# Shaping a minibinder against ATP synthase subunit F

A phenylalanine on a short helix marks the binding site on the target, bacterial ATP synthase subunit F. Around it lie greasy side chains from helices, strands and loops, which a 94-residue minibinder meets with its helices 1 and 2.

Target sequence: MNKIYLIGDMHTVSAFRLAGVAGVVSDKTGVADCLEDVIAKGDAGIVAITSELAREIQEKITAMALSGALPVIVEIPGIDDAEGFGMSALGYVSEALGIAL

Starting binder: SDDEEKREAFLYLRRFLLQNLLVIDALLDAYERASELEEEIEDDDDDDDDEKERIKRVKAYILAIIKYKIGEYQELAQIFEERFGVPALFFLSN

The two are predicted to dock like this:
């Protein structure tokens, strides 16, 4: 089956690697290149990106979702990101659809 | 048109649900692997307690993500039903 990759900060990636999930450490300046590198591997079905990093490339993520592009990009809260667990997905969906939800 | 807006929203919600079900499945697999690792740690060394505690924290984090993703599904599904007045699952029967 298609492999899941995680792009996130060191603490989040370390946690997921313990549980057997492939992860790539990145920061805000590197996340766009990091995503392209993961896509280029050719075996990614799902790429999970921590919320803080996903916001840096939100337009690209939205464009990929609307076009139906693979891999599937999914946003998750980082392990130290209490604010990320409080964020509503509605903001991202409203922006992607161009409608008020 | 109102019908086009409903169709776009429905298609987006369906894709969102399917994509997040795949993530939840992968998270449950990760949770199970962490549980197996926790059981494999022997109790004959003091370092084992620290490592077990780290694994428990990772498992708690994975569960928190799963709960968060379930909440997202419920929130979006409720808004969809309220906005369109028709459950999304009726598209094949109507």
């Amino acid at each position: 089956m298609n492999k899941i990759y995680l792009i996130g900060d060191m603490h989040t990636v370390s946690a997921f690697r313990l549980a057997g999930v492939a992860g790539v450490v990145s920061d805000k300046t590197g996340v766009a290149d990091c995503l392209e590198d993961v896509i280029a591997k050719g075996d990614a079905g799902i790429v999970a990106i921590t919320s803080e990093l996903a916001r840096e490339i939100q337009e690209k993520i939205t464009a990929m979702a609307l076009s139906g592009a693979l891999p599937v990009i999914v946003e998750i809260p980082g392990i130290d990101d209490a604010e990320g667990f409080g964020m509503s997905a509605l903001g991202y969906v409203s922006e992607a659809l161009g409608i008020a939800l | 048109s109102d019908d086009e807006e409903k169709r776009e929203a429905f298609l987006y919600l369906r894709r969102f649900l399917l994509q997040n079900l795949l993530v939840i499945d992968a998270l449950l697999d990760a949770y199970e692997r962490a549980s197996e690792l926790e059981e494999e740690i022997e109790d004959d060394d003091d370092d084992d307690d620290d490592e077990k505690e780290r694994i428990k924290r990772v498992k708690a984090y994975i569960l928190a993500i799963i709960k968060y993703k379930i909440g997202e599904y419920q929130e979006l599904a409720q808004i969809f039903e309220e906005r369109f007045g028709v459950p999304a699952l009726f598209f094949l029967s109507n």

Nothing here is measured: the structures are computed, and so are the effects on binding read from them. Each candidate carries substitutions in the binder and is compared with the current lead, initially the starting binder.

## Candidate 1

Problem: Would adopting Y to R at position 68 improve predicted binding?

Solution: Yes, and this becomes the current lead. Binder Y68, in helix 2, lies against target P77, F85 and M87 and hydrogen-bonds to the M87 backbone. Arginine keeps only F85. However, binder R15 gains a hydrogen bond to the target L66 backbone, and binder R57 forms a salt bridge with target D80. The flexible side chain may let the binder settle differently, repaying some lost packing.

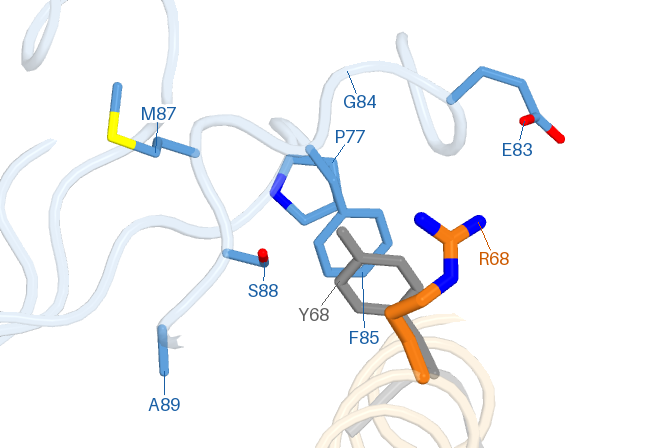
Y to R at position 68 near target P77, F85 and M87, with the old side chain gray, the new one orange and target residues blue. Here and below, any dashes link polar atoms that lie close in one sampled model; the text follows the consensus of the predictions, so the two can differ.

## Candidate 2

Problem: Is a variant with A to E at position 9, A to L at position 30 and R to N at position 33 predicted to bind worse than the current lead?

Solution: Yes, worse. In helix 1, binder E9 still touches target L97, and binder N33 preserves the hydrogen bond to the target A19 backbone. Binder L30 reaches target F16 and V21, but binder L27 loses target F16 and binder V23 loses target I46. Crowding is plausible, though no substitution is tested alone here.

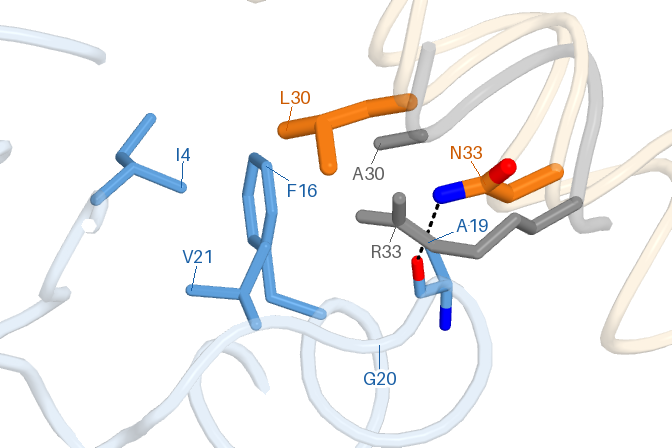
A to L at position 30 and R to N at position 33, near target F16, A19 and V21.

## Candidate 3

Problem: After F to W at position 16, L to M at position 22 and R to F at position 68, how well is the binder expected to bind?

Solution: Probably less well than before. Binder F16, in helix 1, nestles among target A65, A89, Y92 and V93, whereas tryptophan only grazes V93, perhaps being too large. Binder M22 gains target I46, and binder F68 recovers target P77 and M87, but the hydrogen bond and salt bridge gained in candidate 1 disappear.

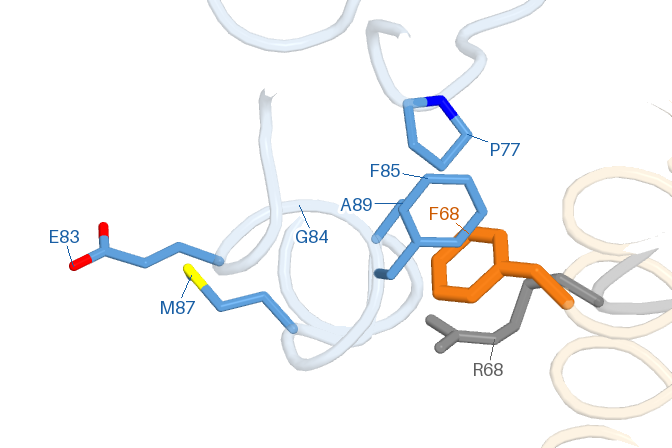
R to F at position 68, near target P77, F85 and M87.

## Candidate 4

Problem: How does A to L at position 30, on its own, change predicted binding?

Solution: It erodes binding severely. Alanine only brushes target A19 and V21. Leucine presses on target F16 and V21, while binder V23 and L27 lose packing and binder R33 loses its hydrogen bond. The extra bulk seems to prop helix 1 away, a cost that the other substitutions in candidate 2 may soften.

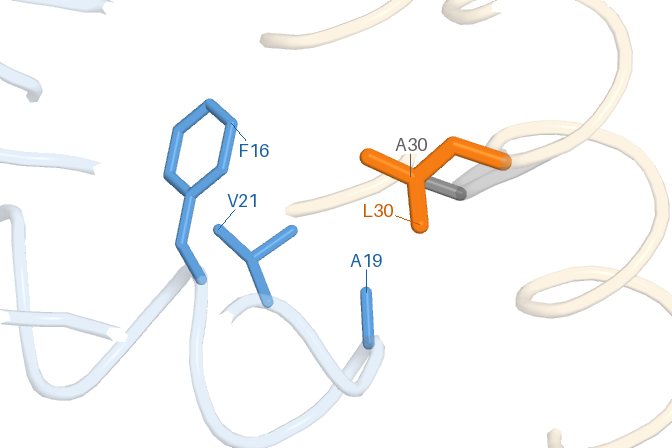
A to L at position 30, near target F16, A19 and V21.

## Candidate 5

Problem: Is Y to W at position 61 predicted to be affinity-enhancing, affinity-reducing or neutral?

Solution: Strongly affinity-reducing. Binder Y61, in helix 2, rests on target T12, F16 and the P77 to I79 loop, hydrogen-bonding to the P77 backbone. Tryptophan keeps all this and adds target I76, but binder L27 and I65 lose target F16. The larger ring probably displaces its neighbours.

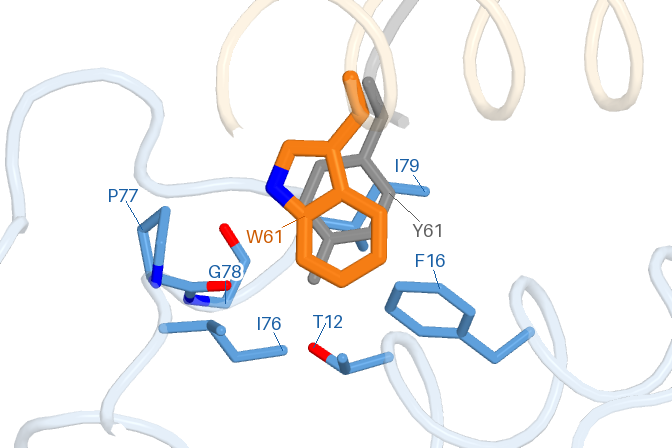
Y to W at position 61, near target T12, F16, I76 and P77.

## Candidate 6

Problem: Do A to S at position 26, A to Q at position 30 and I to V at position 79 disrupt the modelled association?

Solution: Yes, badly. Binder S26 and Q30 place polar groups against greasy target I4 and V21, respectively, and the shorter binder V79 no longer reaches target L90. Binder L27 again loses target F16, and binder R33 its hydrogen bond. This echoes candidate 4, although position 30 may not be solely responsible.

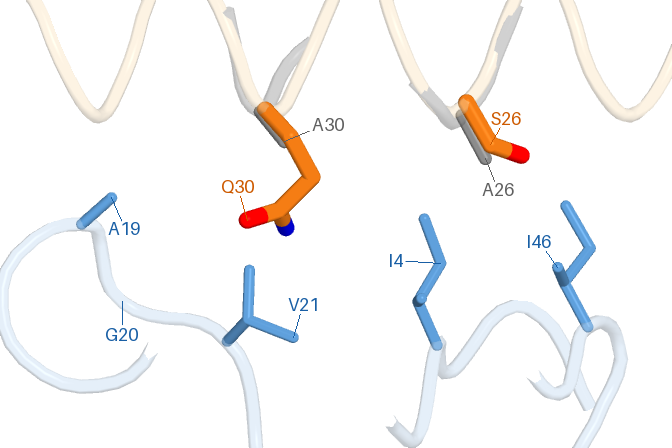
A to Q at position 30 and A to S at position 26 near target I4, A19 and V21, with the old binder laid onto the new pose.

## Candidate 7

Problem: Would adopting Y to F at position 12, L to F at position 27 and E to I at position 75 improve predicted binding?

Solution: Yes, and the current lead now carries these along with R68. Binder F12 trades a backbone hydrogen bond and target L97 for packing on target L66 and A96, keeping V93. Binder F27 spans target I4 and F16. Binder I75 settles on target L90, which glutamate scarcely reached. Each puts nonpolar surface against nonpolar surface, a likely benefit, but the credit cannot be divided.

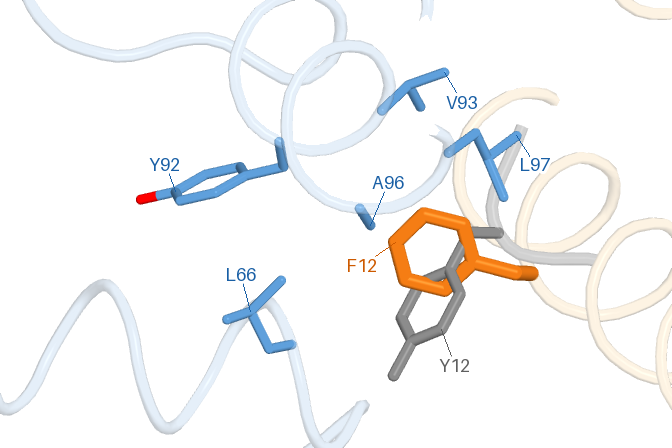
Y to F at position 12, near target L66, V93, A96 and L97.

## Candidate 8

Problem: Is a variant with R to K at position 15, V to I at position 58 and Y to I at position 61 predicted to bind worse than the current lead?

Solution: Yes, worse. Binder R15 hydrogen-bonds to the backbone of target A65 and L66, while lysine, lacking arginine's broad tip, only touches target G68. Binder I61 gives up the hydrogen bond and much of tyrosine's packing. Binder I58 reaches target F16 as binder F27 loses it. Any of these could contribute.

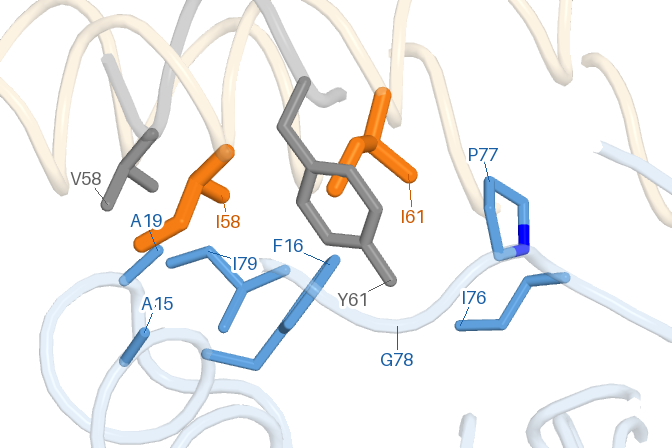
Y to I at position 61 and V to I at position 58, near target A15, F16 and P77.

## Candidate 9

Problem: After L to A at position 63, how well is the binder expected to bind?

Solution: Probably about as well as before. Neither side chain at this helix 2 position makes lasting contact with the target, so trimming it likely costs little. Binder F12 picks up target Y92, but the current lead stays, with L63.

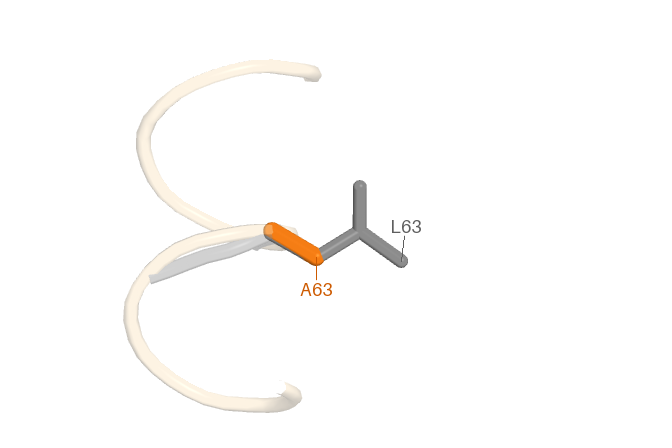
L to A at position 63, with no target residue close enough to be drawn.

## Candidate 10

Problem: How do L to T at position 13, F to Y at position 27 and L to F at position 37 change predicted binding?

Solution: They erode it severely. Binder T13 keeps target V93 but loses L97, and binder R54 loses its hydrogen bond to target S14. Binder Y27 and F37 keep their predecessors' partners. Tyrosine's hydroxyl may sit poorly in greasy surroundings, but the contacts do not fully explain so large a drop.

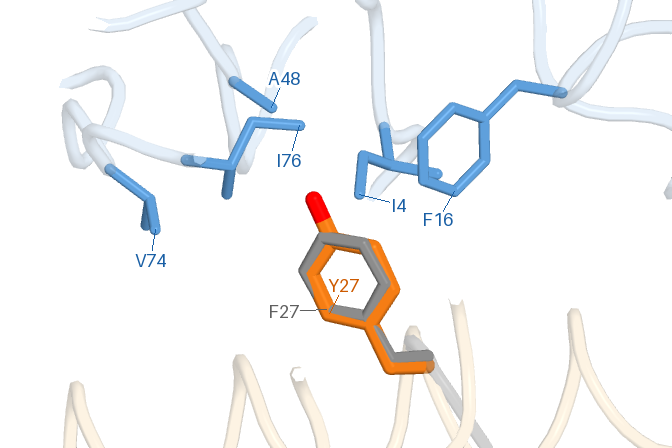
F to Y at position 27, near target I4, F16 and V74.

## Candidate 11

Problem: Is the combination of L to F at position 13, R to Y at position 68 and E to D at position 72 predicted to be affinity-enhancing, affinity-reducing or neutral?

Solution: Affinity-reducing. Binder F13 and Y68 keep the same target partners, but the shorter binder D72 falls away from target L90. Binder R15 loses its bond to target L66, as in candidate 3, hinting that a ring at position 68 shifts the fit.

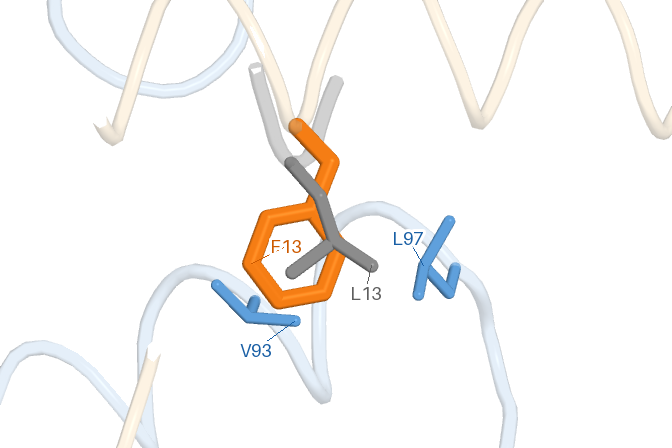
L to F at position 13, near target V93 and L97.

## Candidate 12

Problem: Do F to R at position 16, F to L at position 27 and R to Y at position 68 disrupt the modelled association?

Solution: Yes, badly. Binder R16 hydrogen-bonds to target Y92 but abandons A89 and V93, and its charge probably suits this greasy patch poorly. Binder L27 misses target I4. Binder Y68 regains its original contacts, yet binder R15 once more loses its bond to target L66.

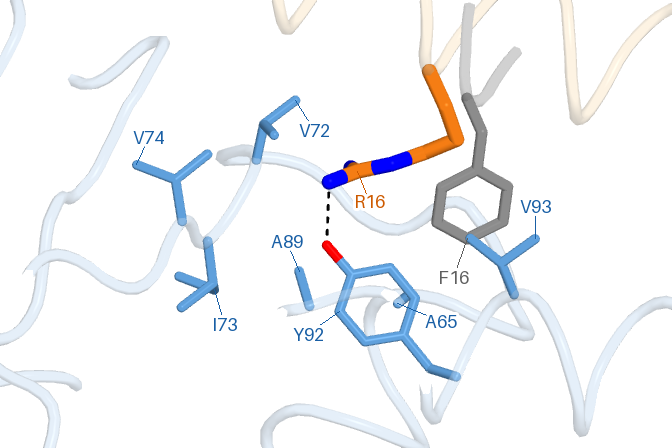
F to R at position 16, near target A89, Y92 and V93.

## Candidate 13

Problem: Would adopting L to K at position 13 improve predicted binding?

Solution: No, it is a setback. Leucine, in helix 1, covers target V93 and L97, while lysine holds only L97. Nearby binder R15 also loses its backbone hydrogen bonds. Nonpolar packing here seems to help seat this stretch of helix.

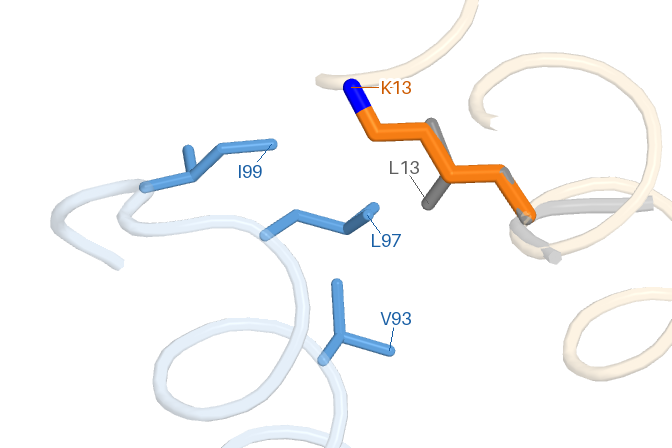
L to K at position 13, near target V93, L97 and I99.

## Candidate 14

Problem: Is a variant with F to A at position 12, F to L at position 27 and A to G at position 34 predicted to bind worse than the current lead?

Solution: Yes, worse. All three shrink side chains on helix 1. Binder A12 leaves target L66, V93 and A96, binder L27 loses target I4, and binder G34 gives up a faint touch on target A19. Less buried surface is the likely cost, and glycine may also loosen the helix.

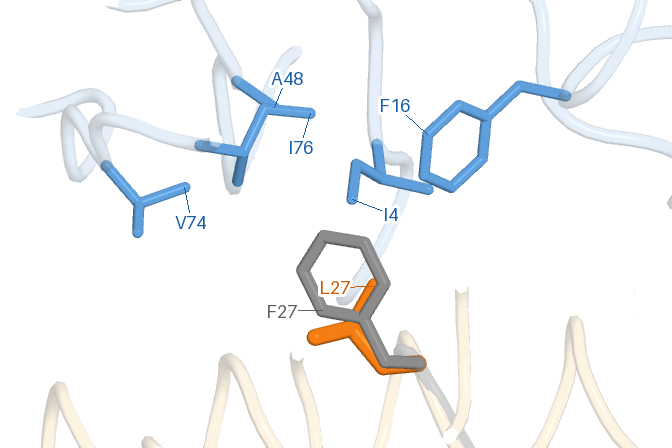
F to L at position 27, near target I4, F16 and V74.

## Candidate 15

Problem: After V to P at position 23, R to Y at position 54 and R to K at position 83, how well is the binder expected to bind?

Solution: Probably less well than before. Binder P23 keeps target V74 but loses I46, and proline tends to distort a helix. Binder Y54 stays on target L18 without arginine's hydrogen bond to target S14. Position 83 is marginal either way, so the other two are likelier causes.

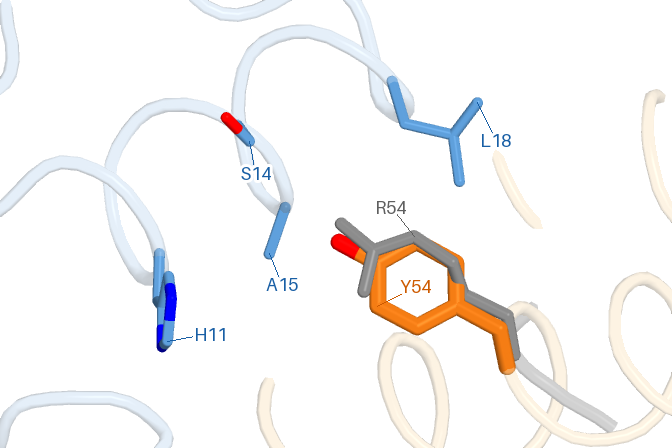
R to Y at position 54, near target S14 and L18.

## Candidate 16

Problem: How do F to W at position 27, K to R at position 69 and E to T at position 72 change predicted binding?

Solution: They erode it severely, and the model cannot place the binder reliably. In the current lead, binder F27 sits on target I4 and F16, binder K69 skims target V74 and E75, and binder E72 lies on target L90. Tryptophan may be too bulky, but there are no trustworthy new contacts to check.

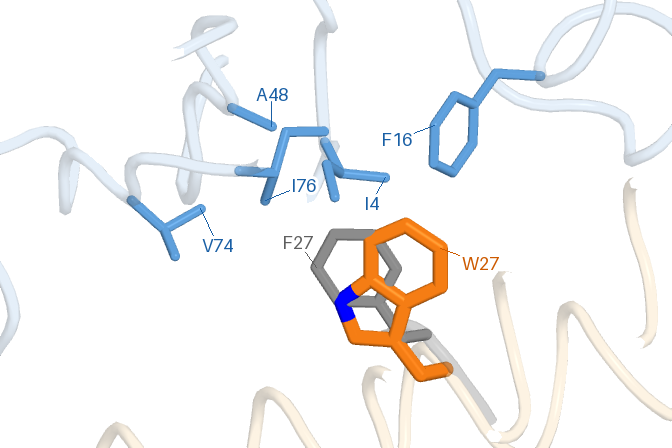
F to W at position 27 near target I4 and F16, with the variant laid onto the earlier design's pose.

## Candidate 17

Problem: Is Y to T at position 61 predicted to be affinity-enhancing, affinity-reducing or neutral?

Solution: Neutral, so the current lead keeps Y61. Threonine retains only target F16, which binder F27 loses. In possible compensation, binder R57 hydrogen-bonds to the target I79 backbone, and binder A26 and I55 gain packing. Set beside candidate 5, this suggests that the position tolerates shrinking better than enlarging, and that I61 need not explain candidate 8.

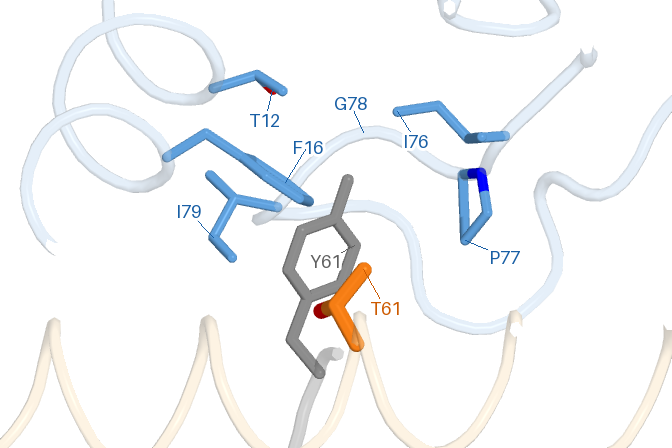
Y to T at position 61, near target T12, F16 and P77.

## Candidate 18

Problem: Do R to E at position 15, A to G at position 34 and L to V at position 37 disrupt the modelled association?

Solution: Yes, badly. Binder E15 loses hold of the target, plausibly because glutamate cannot donate hydrogen bonds to the backbone carbonyls of target A65 and L66. Binder G34 still only brushes target A19, binder V37 hardly reaches target L18, and binder R54 loses its hydrogen bond. The blame may be shared.

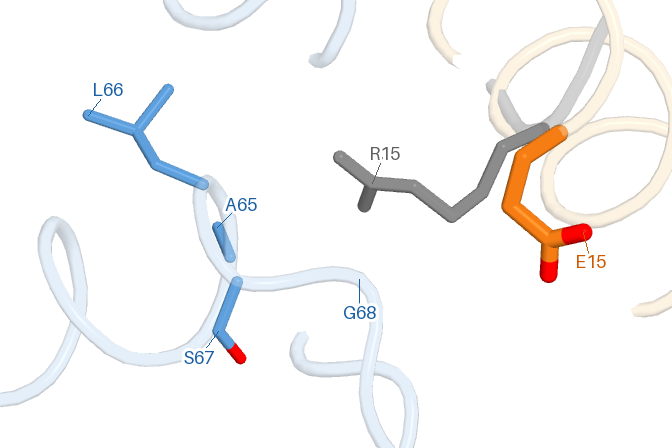
R to E at position 15, near target A65, L66 and G68.

## Candidate 19

Problem: Would adopting L to Q at position 76 improve predicted binding?

Solution: No, it is a setback. Leucine, in helix 2, rests on target L90 and V93, whereas glutamine merely grazes target A89. Binder I65 also loses target F85. A polar amide appears to be a poor match for this greasy helix face.

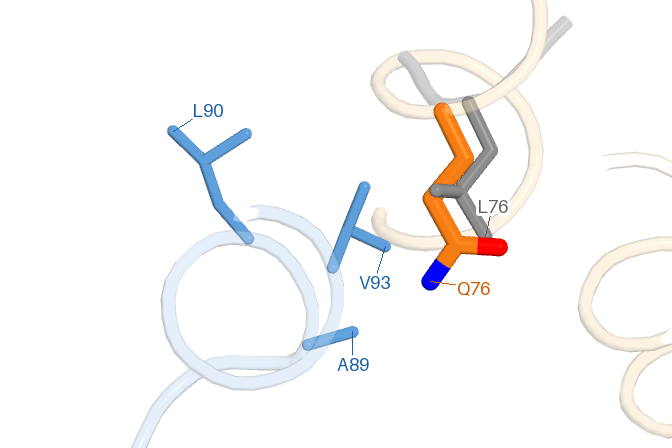
L to Q at position 76, near target A89, L90 and V93.

## What the target wants

The best design is candidate 7, which carries F12, F27, R68 and I75. Its modelled interface is confident, and it is predicted to bind far better than the starting binder.

Final binder: SDDEEKREAFLFLRRFLLQNLLVIDAFLDAYERASELEEEIEDDDDDDDDEKERIKRVKAYILAIIKRKIGEYQILAQIFEERFGVPALFFLSN

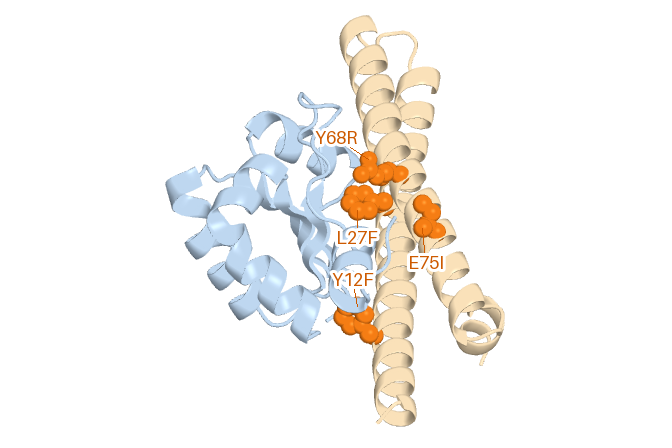
The whole final complex, with the target pale blue, the binder pale orange and the side chains that differ from the start as orange spheres.

The predictions favor nonpolar cover for the target helix bearing L90, V93 and L97, supplied by binder F12, L13, F16, I75 and L76. Around target F16, they favor binder F27 alongside I62 and Y61, though threonine serves about as well at 61. Binder V23, L37 and I65 extend the packing to target V74, L18 and I76, respectively.

Among polar residues, they favor binder R15 for the backbone of target A65 and L66, binder R54 for target S14, and arginine over tyrosine at binder position 68. Only the substitutions at 13, 30, 61, 63, 68 and 76 are tested singly, so the other preferences are less certain.

The predictions argue against lysine at binder position 13, glutamine at 76, anything as bulky as leucine at 30, and tryptophan at 61. Added bulk near target F16 can win contacts for one side chain while costing its neighbours theirs.